The target is a CarD family transcriptional regulator from Intestinibacter, or possibly a single domain of that protein. The binding site combines a beta strand with several neighboring loops, and it presents a mix of hydrophobic, polar and charged side chains.

Target sequence: MFSKGEYVIYGNAGVCEIIDISTLDMHGAPKDKLYYILKPVNQNESKVFTPVDNTKVVIRKLISKEDIEALIGDIPNIQELLVKDEKLREQTYKDCIRSCQCRNLLSLIKTIYYRKEERQHQGKKLSAMDEKYFKLAQDNLNIEFSISLKLPLDEMEDYIINKVQSS

The starting design was a 67-residue minibinder: MKTLMEKLNELSKRALAAYKESGKRKLKVPFIFDALDDKGKPYRYRAVYDYDGDDLDFTVISLRNLN

Co-folded model of the target and the binder:
Amino acid sequence: MFSKGEYVIYGNAGVCEIIDISTLDMHGAPKDKLYYILKPVNQNESKVFTPVDNTKVVIRKLISKEDIEALIGDIPNIQELLVKDEKLREQTYKDCIRSCQCRNLLSLIKTIYYRKEERQHQGKKLSAMDEKYFKLAQDNLNIEFSISLKLPLDEMEDYIINKVQSS
Amino acid sequence: MKTLMEKLNELSKRALAAYKESGKRKLKVPFIFDALDDKGKPYRYRAVYDYDGDDLDFTVISLRNLN
Repeated sequence: MFSKGEYVIYGNAGVCEIIDISTLDMHGAPKDKLYYILKPVNQNESKVFTPVDNTKVVIRKLISKEDIEALIGDIPNIQELLVKDEKLREQTYKDCIRSCQCRNLLSLIKTIYYRKEERQHQGKKLSAMDEKYFKLAQDNLNIEFSISLKLPLDEMEDYIINKVQSS
Repeated sequence: MKTLMEKLNELSKRALAAYKESGKRKLKVPFIFDALDDKGKPYRYRAVYDYDGDDLDFTVISLRNLN
């Protein structure tokens, strides 16, 4: 169970601060059920209300500094995503994002990075779908790393892609 | 104009009714509405009531300031 003031990853909302933990006096919410009240760090006017015992959306602690360093050092060993059928490509990308796991997000970033390199050799640009998920995966990791390392987000931009490039 | 929490409570009644009428295990019920934040400032919001069996999650985001 997480505490008020803690930062967590909550599904596709990304990094959230736990603003409060309380029951809700709201029609359709059980009287004695505790909810996290979450504020996504990248949306000033957004709030999420989710039961503390919700098992259907990923909620987890931020990656530690030590685990960030280990993960970055392991980038060469992170496998590209296996896309069995091109019709399933976007769903495979969505599943990676939905997993909320840093290693899976890096696998997605590597996959799209190498697709970008291949298309550049052909004089082509990335598809709109690849650009969307490339940006989304990088943003999610940069925001999480920025908060865990207590560094400005500005210093994190391109950080992960530069590490992929040099691997 | 109602506060955000007053409006959310009002809309939850409509959302629950829609969920029960649907007969589905899972249903997302969205609303767009205007309300005052906790400082009395008016915003347009979007709320989504996300039912999955006995569980209710909901999100609310501001779409724009109405000042």

All the structures and outcomes here were computed, and none was confirmed by experiment.

In the starting model, the binder's third strand ran alongside the target's Lys47 to Pro51, while its first helix rested against the target loop holding Met26 and His27. Each variant added one mutation to the current lead, the best design up to that point, and was compared with it.

Predicted affinity for the target was reduced after L8R. The binder's Leu8, in the first helix, had only grazed the target's Met26, yet with arginine there the binder could not be placed reliably. A long, charged side chain may be a poor fit beside that methionine.

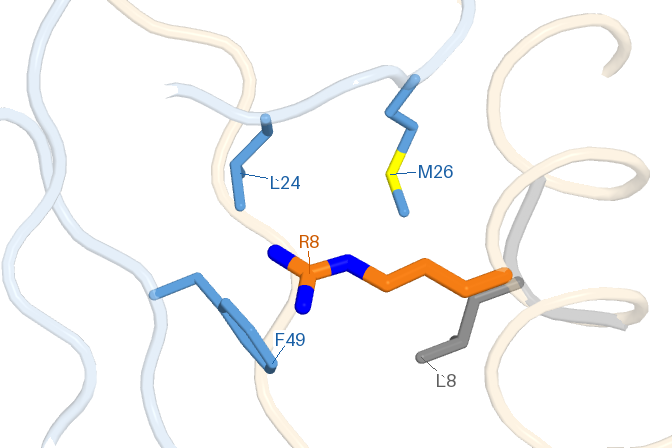
L8R is overlaid on the earlier pose, with the old side chain in gray, the new one in orange and the target's Leu24, Met26 and Phe49 in blue. Throughout, dashed lines are the polar contacts of just the one model drawn; the discussion ignores those that don't recur across predictions.

The binder with S12Q roughly matched the current lead in predicted binding. Ser12, a turn further along the helix, had sat against the target's Met26 and hydrogen-bonded to the backbone of His27. Glutamine made no consistent contact, and the contacts do not explain why that cost so little. The serine stayed.

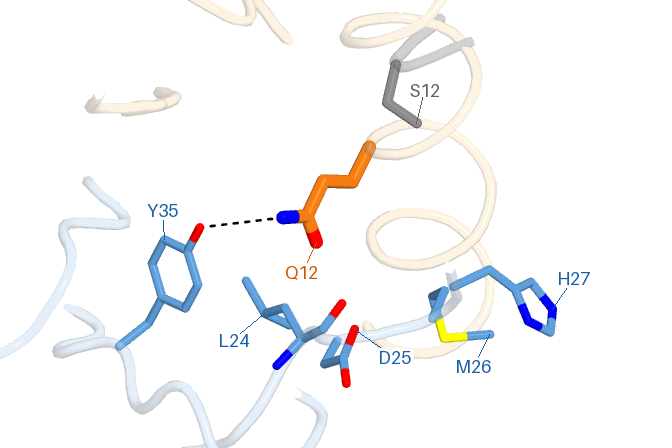
S12Q is shown with the target's Leu24 to His27 and Tyr35.

With D55E in the third strand, modelled affinity held about steady. The binder's Asp55 had formed a salt bridge with the target's Lys33, whereas the longer glutamate lay near the like-charged Asp53 of the target. That looks like a poor trade, but the outcome did not reflect it, and the lead was unchanged.

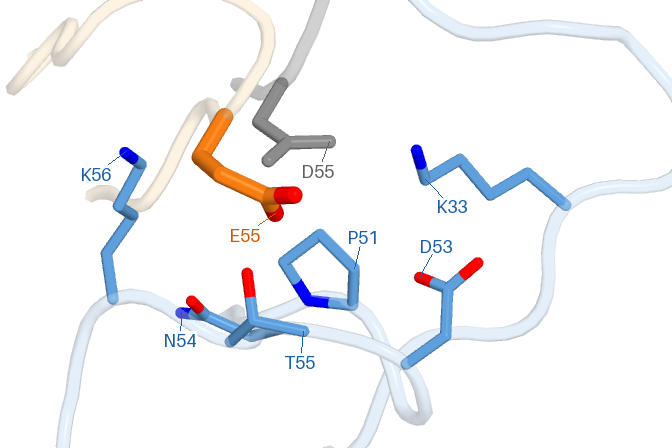
D55E is shown among the target's Lys33, Pro51 and Asp53 to Lys56.

The D57Y variant was a keeper, predicted to bind far better. In the third strand, Asp57 had hydrogen-bonded to the target's Tyr10, Thr50 and Asn54 and rested on Thr50 and Pro51. Tyrosine retained the bond to Asn54 and spread across Thr50, Pro51, Asn54, Lys56 and Val57, while the binder's Leu56 gained contact with the target's Gly28. Covering this patch with a broad ring was probably worth more than the lost hydrogen bonds, for which water competes. This variant became the current lead.

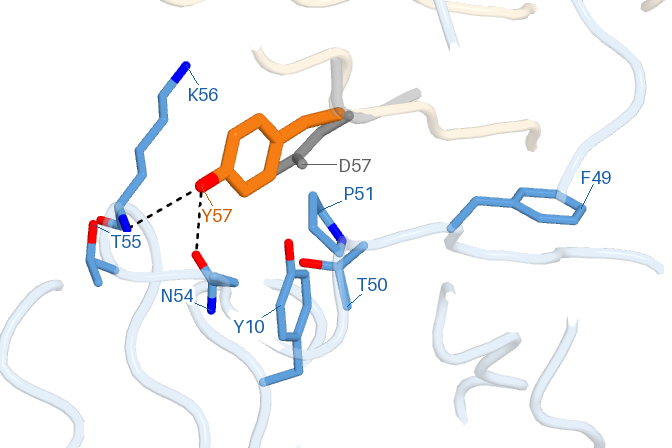
D57Y is shown with target residues including Tyr10, Thr50, Pro51, Asn54 and Lys56.

Next came L56D, a step back from the current lead in computed binding. The binder's Leu56 had leaned on the target's Gly28 and made a backbone hydrogen bond to Tyr35. Aspartate only brushed Gly28, the hydrogen bond was gone, and the binder took a different pose. A nonpolar side chain here may help seat the third strand.

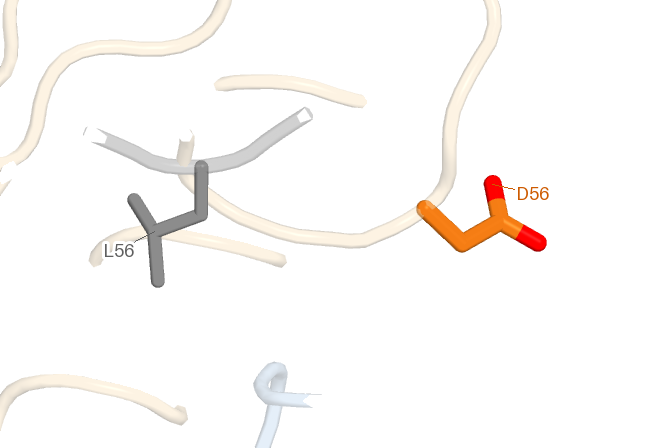
L56D is shown with the earlier binder overlaid on the variant's pose.

The N9I mutant was expected to bind about as well as the current lead. In the first helix, Asn9 had skimmed the target's Asp25, Met26 and His27, and isoleucine skimmed just Asp25 and Met26. The binder's Leu8 gained contact with the target's Phe49, but its Ser12 lost the hydrogen bond to His27, its Asp50 a salt bridge to Lys56, and its Leu56 the contact with Gly28. These changes may have offset each other, and the mutation was not kept.

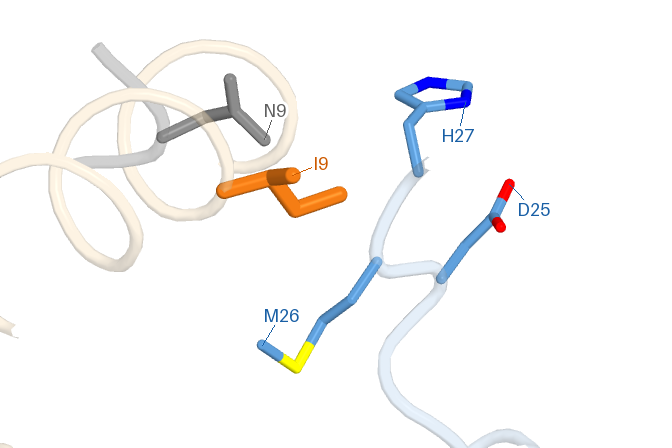
N9I is shown beside the target's Asp25, Met26 and His27.

Predicted affinity dropped sharply after V60E. The binder's Val60 had paired backbone to backbone with the target's Lys47. Glutamate lay against the target's Val48 instead, in a shifted pose that brought the binder's Tyr57 onto the target's Lys33 and broke the salt bridge from the binder's Asp55. Valine branches at its beta carbon, a shape that favors strands, and a flexible, charged replacement plausibly unsettled the pairing.

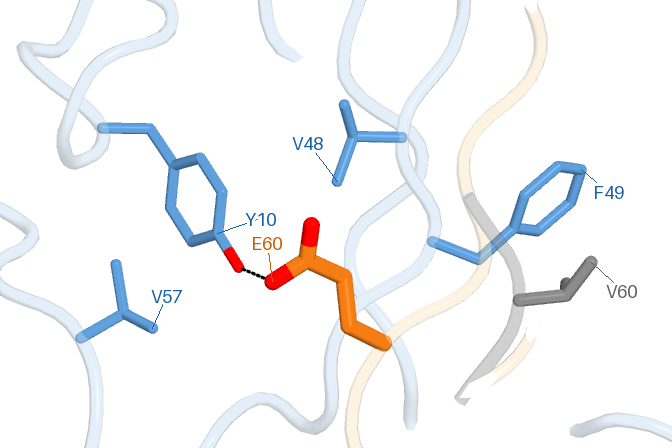
V60E is shown with the target's Tyr10, Val48, Phe49 and Val57, with the earlier binder overlaid on the variant's pose.

The binder with D55G underperformed the current lead in the predictions. Its Asp55 had bridged to the target's Lys33 and touched Pro51, albeit close to the negative Asp53. Glycine left only a faint contact with Lys33. Since glutamate had earlier given up the salt bridge without penalty, the cost may lie in glycine's flexibility or its lack of a side chain.

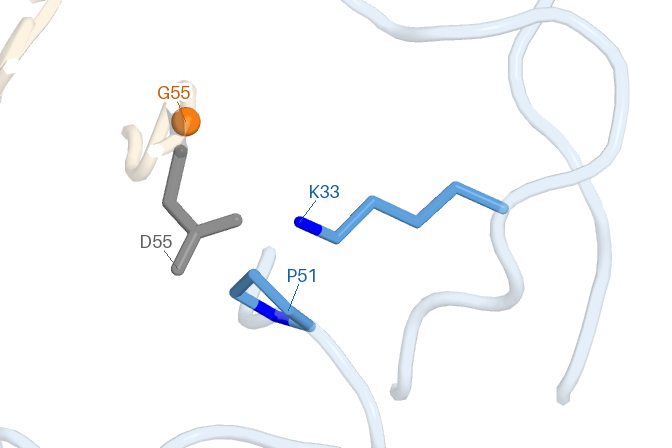
D55G is shown with the target's Lys33 and Pro51.

When the binder was modified through V60A, its modelled affinity fell steeply. Ala60 made its backbone hydrogen bond to the target's Phe49 in place of Lys47 and nestled against that phenylalanine. As the pose slid, the binder's Leu16 left the target's His27, and its Asp55 parted from Lys33. Alanine carries no charge, so the position seems to need valine's bulk or shape too.

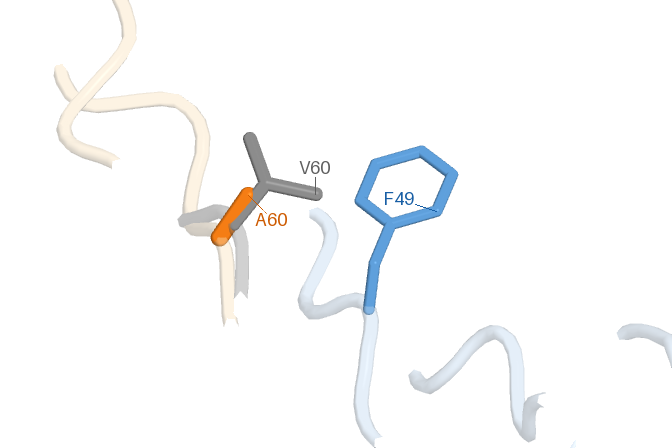
V60A is shown beside the target's Phe49, with the earlier binder overlaid on the variant's pose.

The V60I variant brought no clear gain or loss in predicted binding. Isoleucine preserved the backbone pairing with the target's Lys47, added a backbone hydrogen bond to Ser46, and lay against Lys47 and Phe49. It is hydrophobic and beta-branched like valine, which probably explains why it was tolerated. The lead kept Val60.

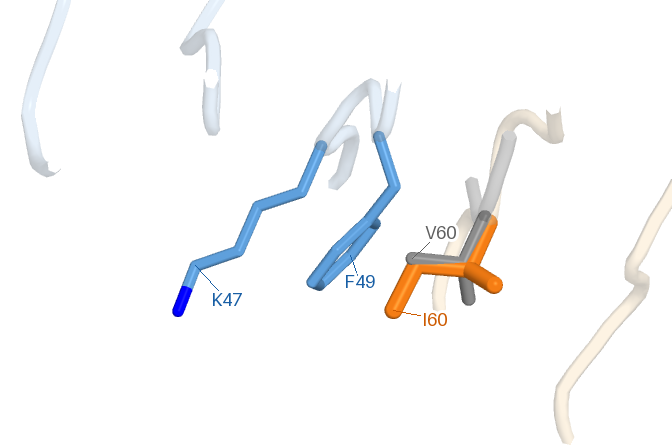
V60I is shown with the target's Lys47 and Phe49.

Then came Y49K, a large regression in computed binding. The binder's Tyr49, in the second strand, had no persistent contact with the target, yet lysine left the complex without a dependable pose. Interface contacts do not account for this. One possibility is that the tyrosine supports the binder's own fold.

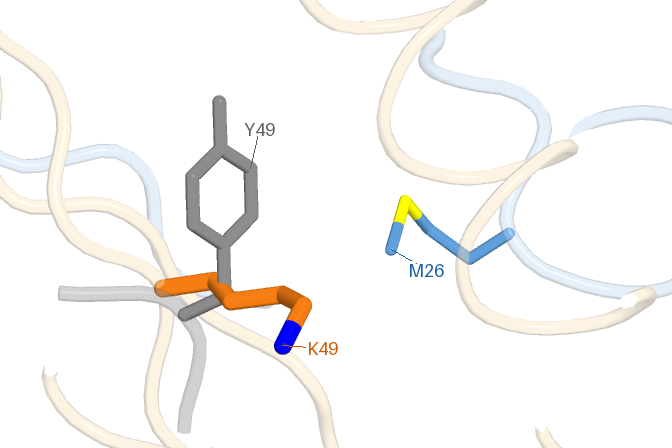
Y49K is shown with the target's Met26.

The V60S mutant was expected to bind far less avidly than the current lead. Serine retained the backbone hydrogen bond to the target's Lys47, and the binder's Leu56 even gained contact with the target's Ala29, so the contacts offer little explanation. Taken with glutamate, alanine and isoleucine, the result suggests that this position needs a hydrophobic, strand-favoring side chain as well as the backbone bond.

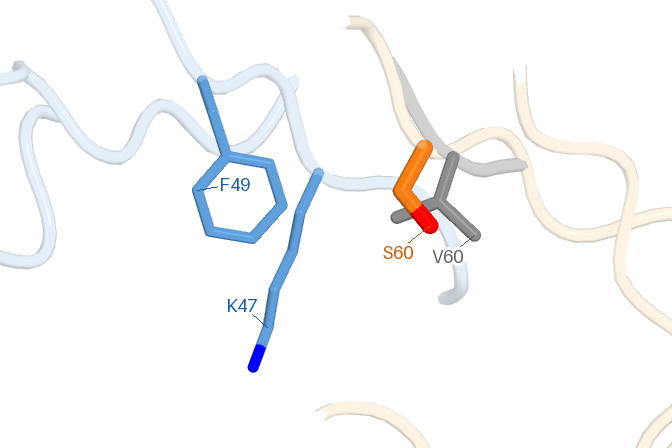
V60S is shown beside the target's Lys47 and Phe49.

Predicted affinity was greatly reduced after S12Q, this time made in the lead carrying Tyr57. The binder's Ser12 had fitted against the target's Met26 and His27 and hydrogen-bonded to the His27 backbone. With glutamine, no trustworthy pose emerged. The same mutation was neutral in the starting design, so its effect depended on context, perhaps because the helix now had less freedom to accommodate a longer side chain.

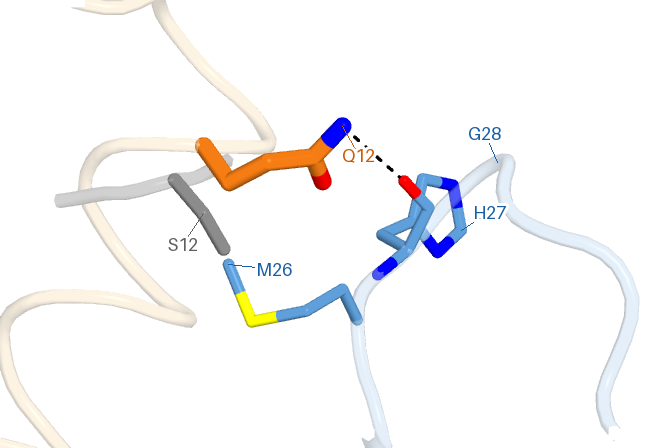
S12Q is shown with the target's Met26, His27 and Gly28.

The binder with L8N fell far short of the current lead in predicted binding. Leu8 had been resting on the target's Met26, and with asparagine the binder's placement became uncertain. Asparagine is close to leucine in size but polar, so this result and the arginine one both point to a need for hydrophobic character.

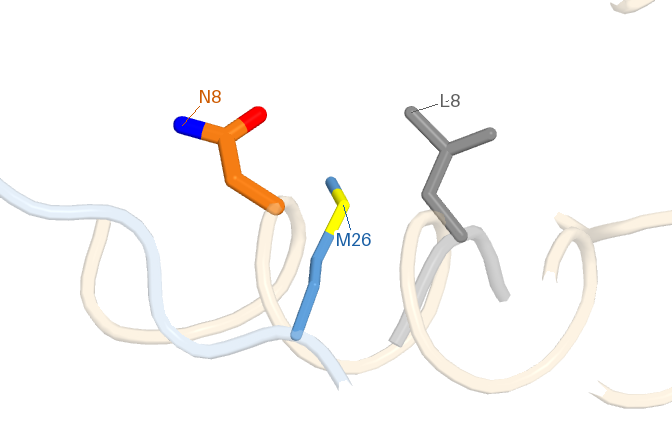
L8N is overlaid on the earlier pose beside the target's Met26.

With F58I in the third strand, the binder's modelled affinity rose. Phe58 had touched the target's Met26 and Phe49 and paired with the Phe49 backbone. Isoleucine gave up Met26 but kept both interactions with Phe49. The binder's Met5 and Leu8 now reached that ring too, although its Leu56 lost contact with the target's Gly28. The smaller, beta-branched side chain may have let the helix close in around Phe49. This variant became the current lead.

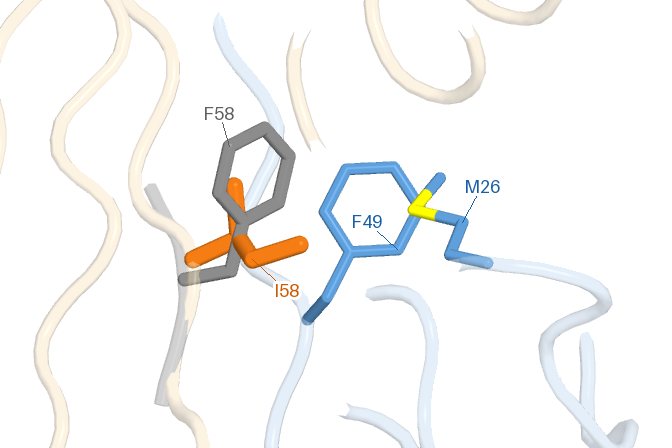
F58I is shown with the target's Met26 and Phe49.

The D55E variant, made in this new lead, was predicted to bind neither better nor worse. Glutamate again lost the salt bridge to the target's Lys33 and lay near Asp53, while the binder's Asp38 gained a bridge to the target's Lys47. Either acidic residue appeared acceptable, and aspartate stayed.

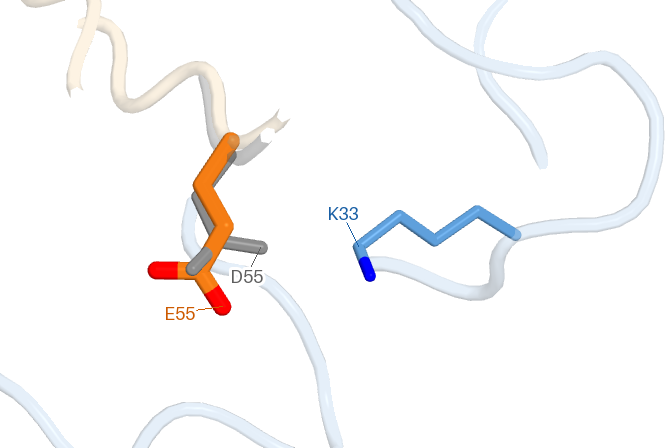
D55E is shown with the target's Lys33.

D50E followed, with essentially no change in computed binding. In the binder's second strand, aspartate and glutamate each formed a salt bridge with the target's Lys56, suggesting that the flexible lysine can meet either length. A new bridge from the binder's Asp38 to the target's Lys47 brought no evident benefit, and the mutation was set aside.

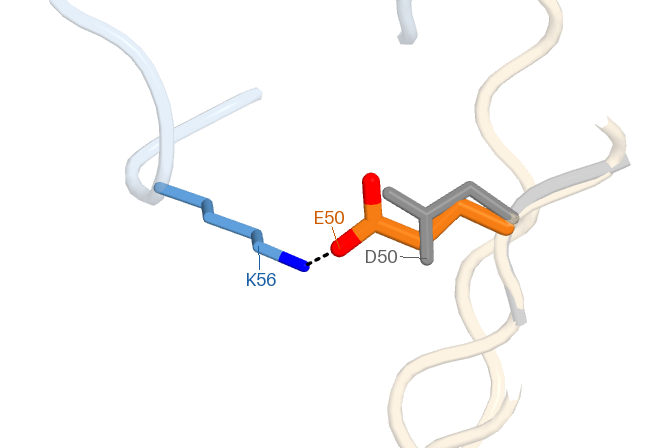
D50E is shown beside the target's Lys56.

The L4Q mutant was expected to bind much as the current lead did. Leu4, near the start of the first helix, had only grazed the target's Lys47, and glutamine made similarly light contact with Glu45 and Lys47. The position seems peripheral enough to accept a polar residue, but the lead kept its leucine.

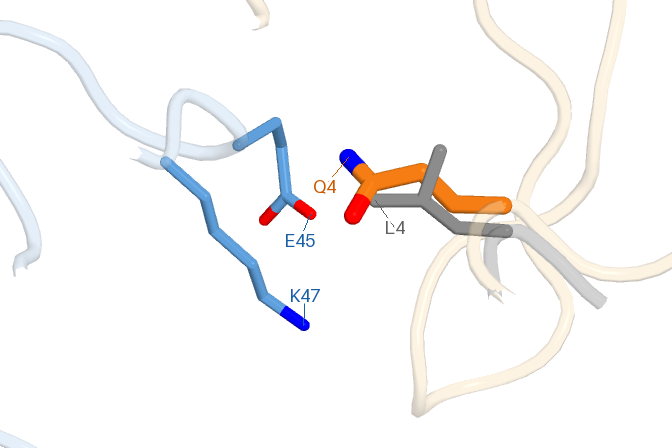
L4Q is shown with the target's Glu45 and Lys47.

The best design overall carried D57Y and F58I. It was predicted to bind far better than the starting design, and its interface was modelled with confidence.

Final sequence: MKTLMEKLNELSKRALAAYKESGKRKLKVPFIFDALDDKGKPYRYRAVYDYDGDDLYITVISLRNLN

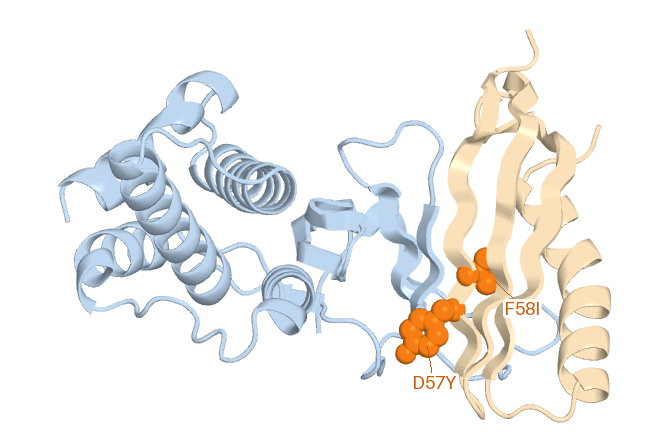
The final complex is shown with the target in pale blue, the binder in pale orange and the side chains changed by D57Y and F58I as orange spheres.

For this target, the predictions favor a binder strand that pairs with the backbone of the target's Lys47 and Phe49, using hydrophobic, beta-branched side chains: isoleucine at binder position 58, and valine or isoleucine at 60. They strongly favor tyrosine over aspartate at 57, where the ring covers the target's Thr50, Pro51, Asn54 and Lys56. On the binder's helix, they favor a hydrophobic Leu8 against the target's Met26 and Phe49, and a small Ser12 that can hydrogen-bond to the backbone of the target's His27. Either acidic residue serves at binder positions 50 and 55, and positions 4 and 9 showed some latitude.

The predictions argue against polar or charged replacements for the binder's Leu8, Leu56 and Val60, and against shrinking Val60 to alanine or Asp55 to glycine. They also disfavor glutamine at 12 once Tyr57 is present, and lysine in place of the binder's Tyr49, a residue that mattered even without a steady contact with the target.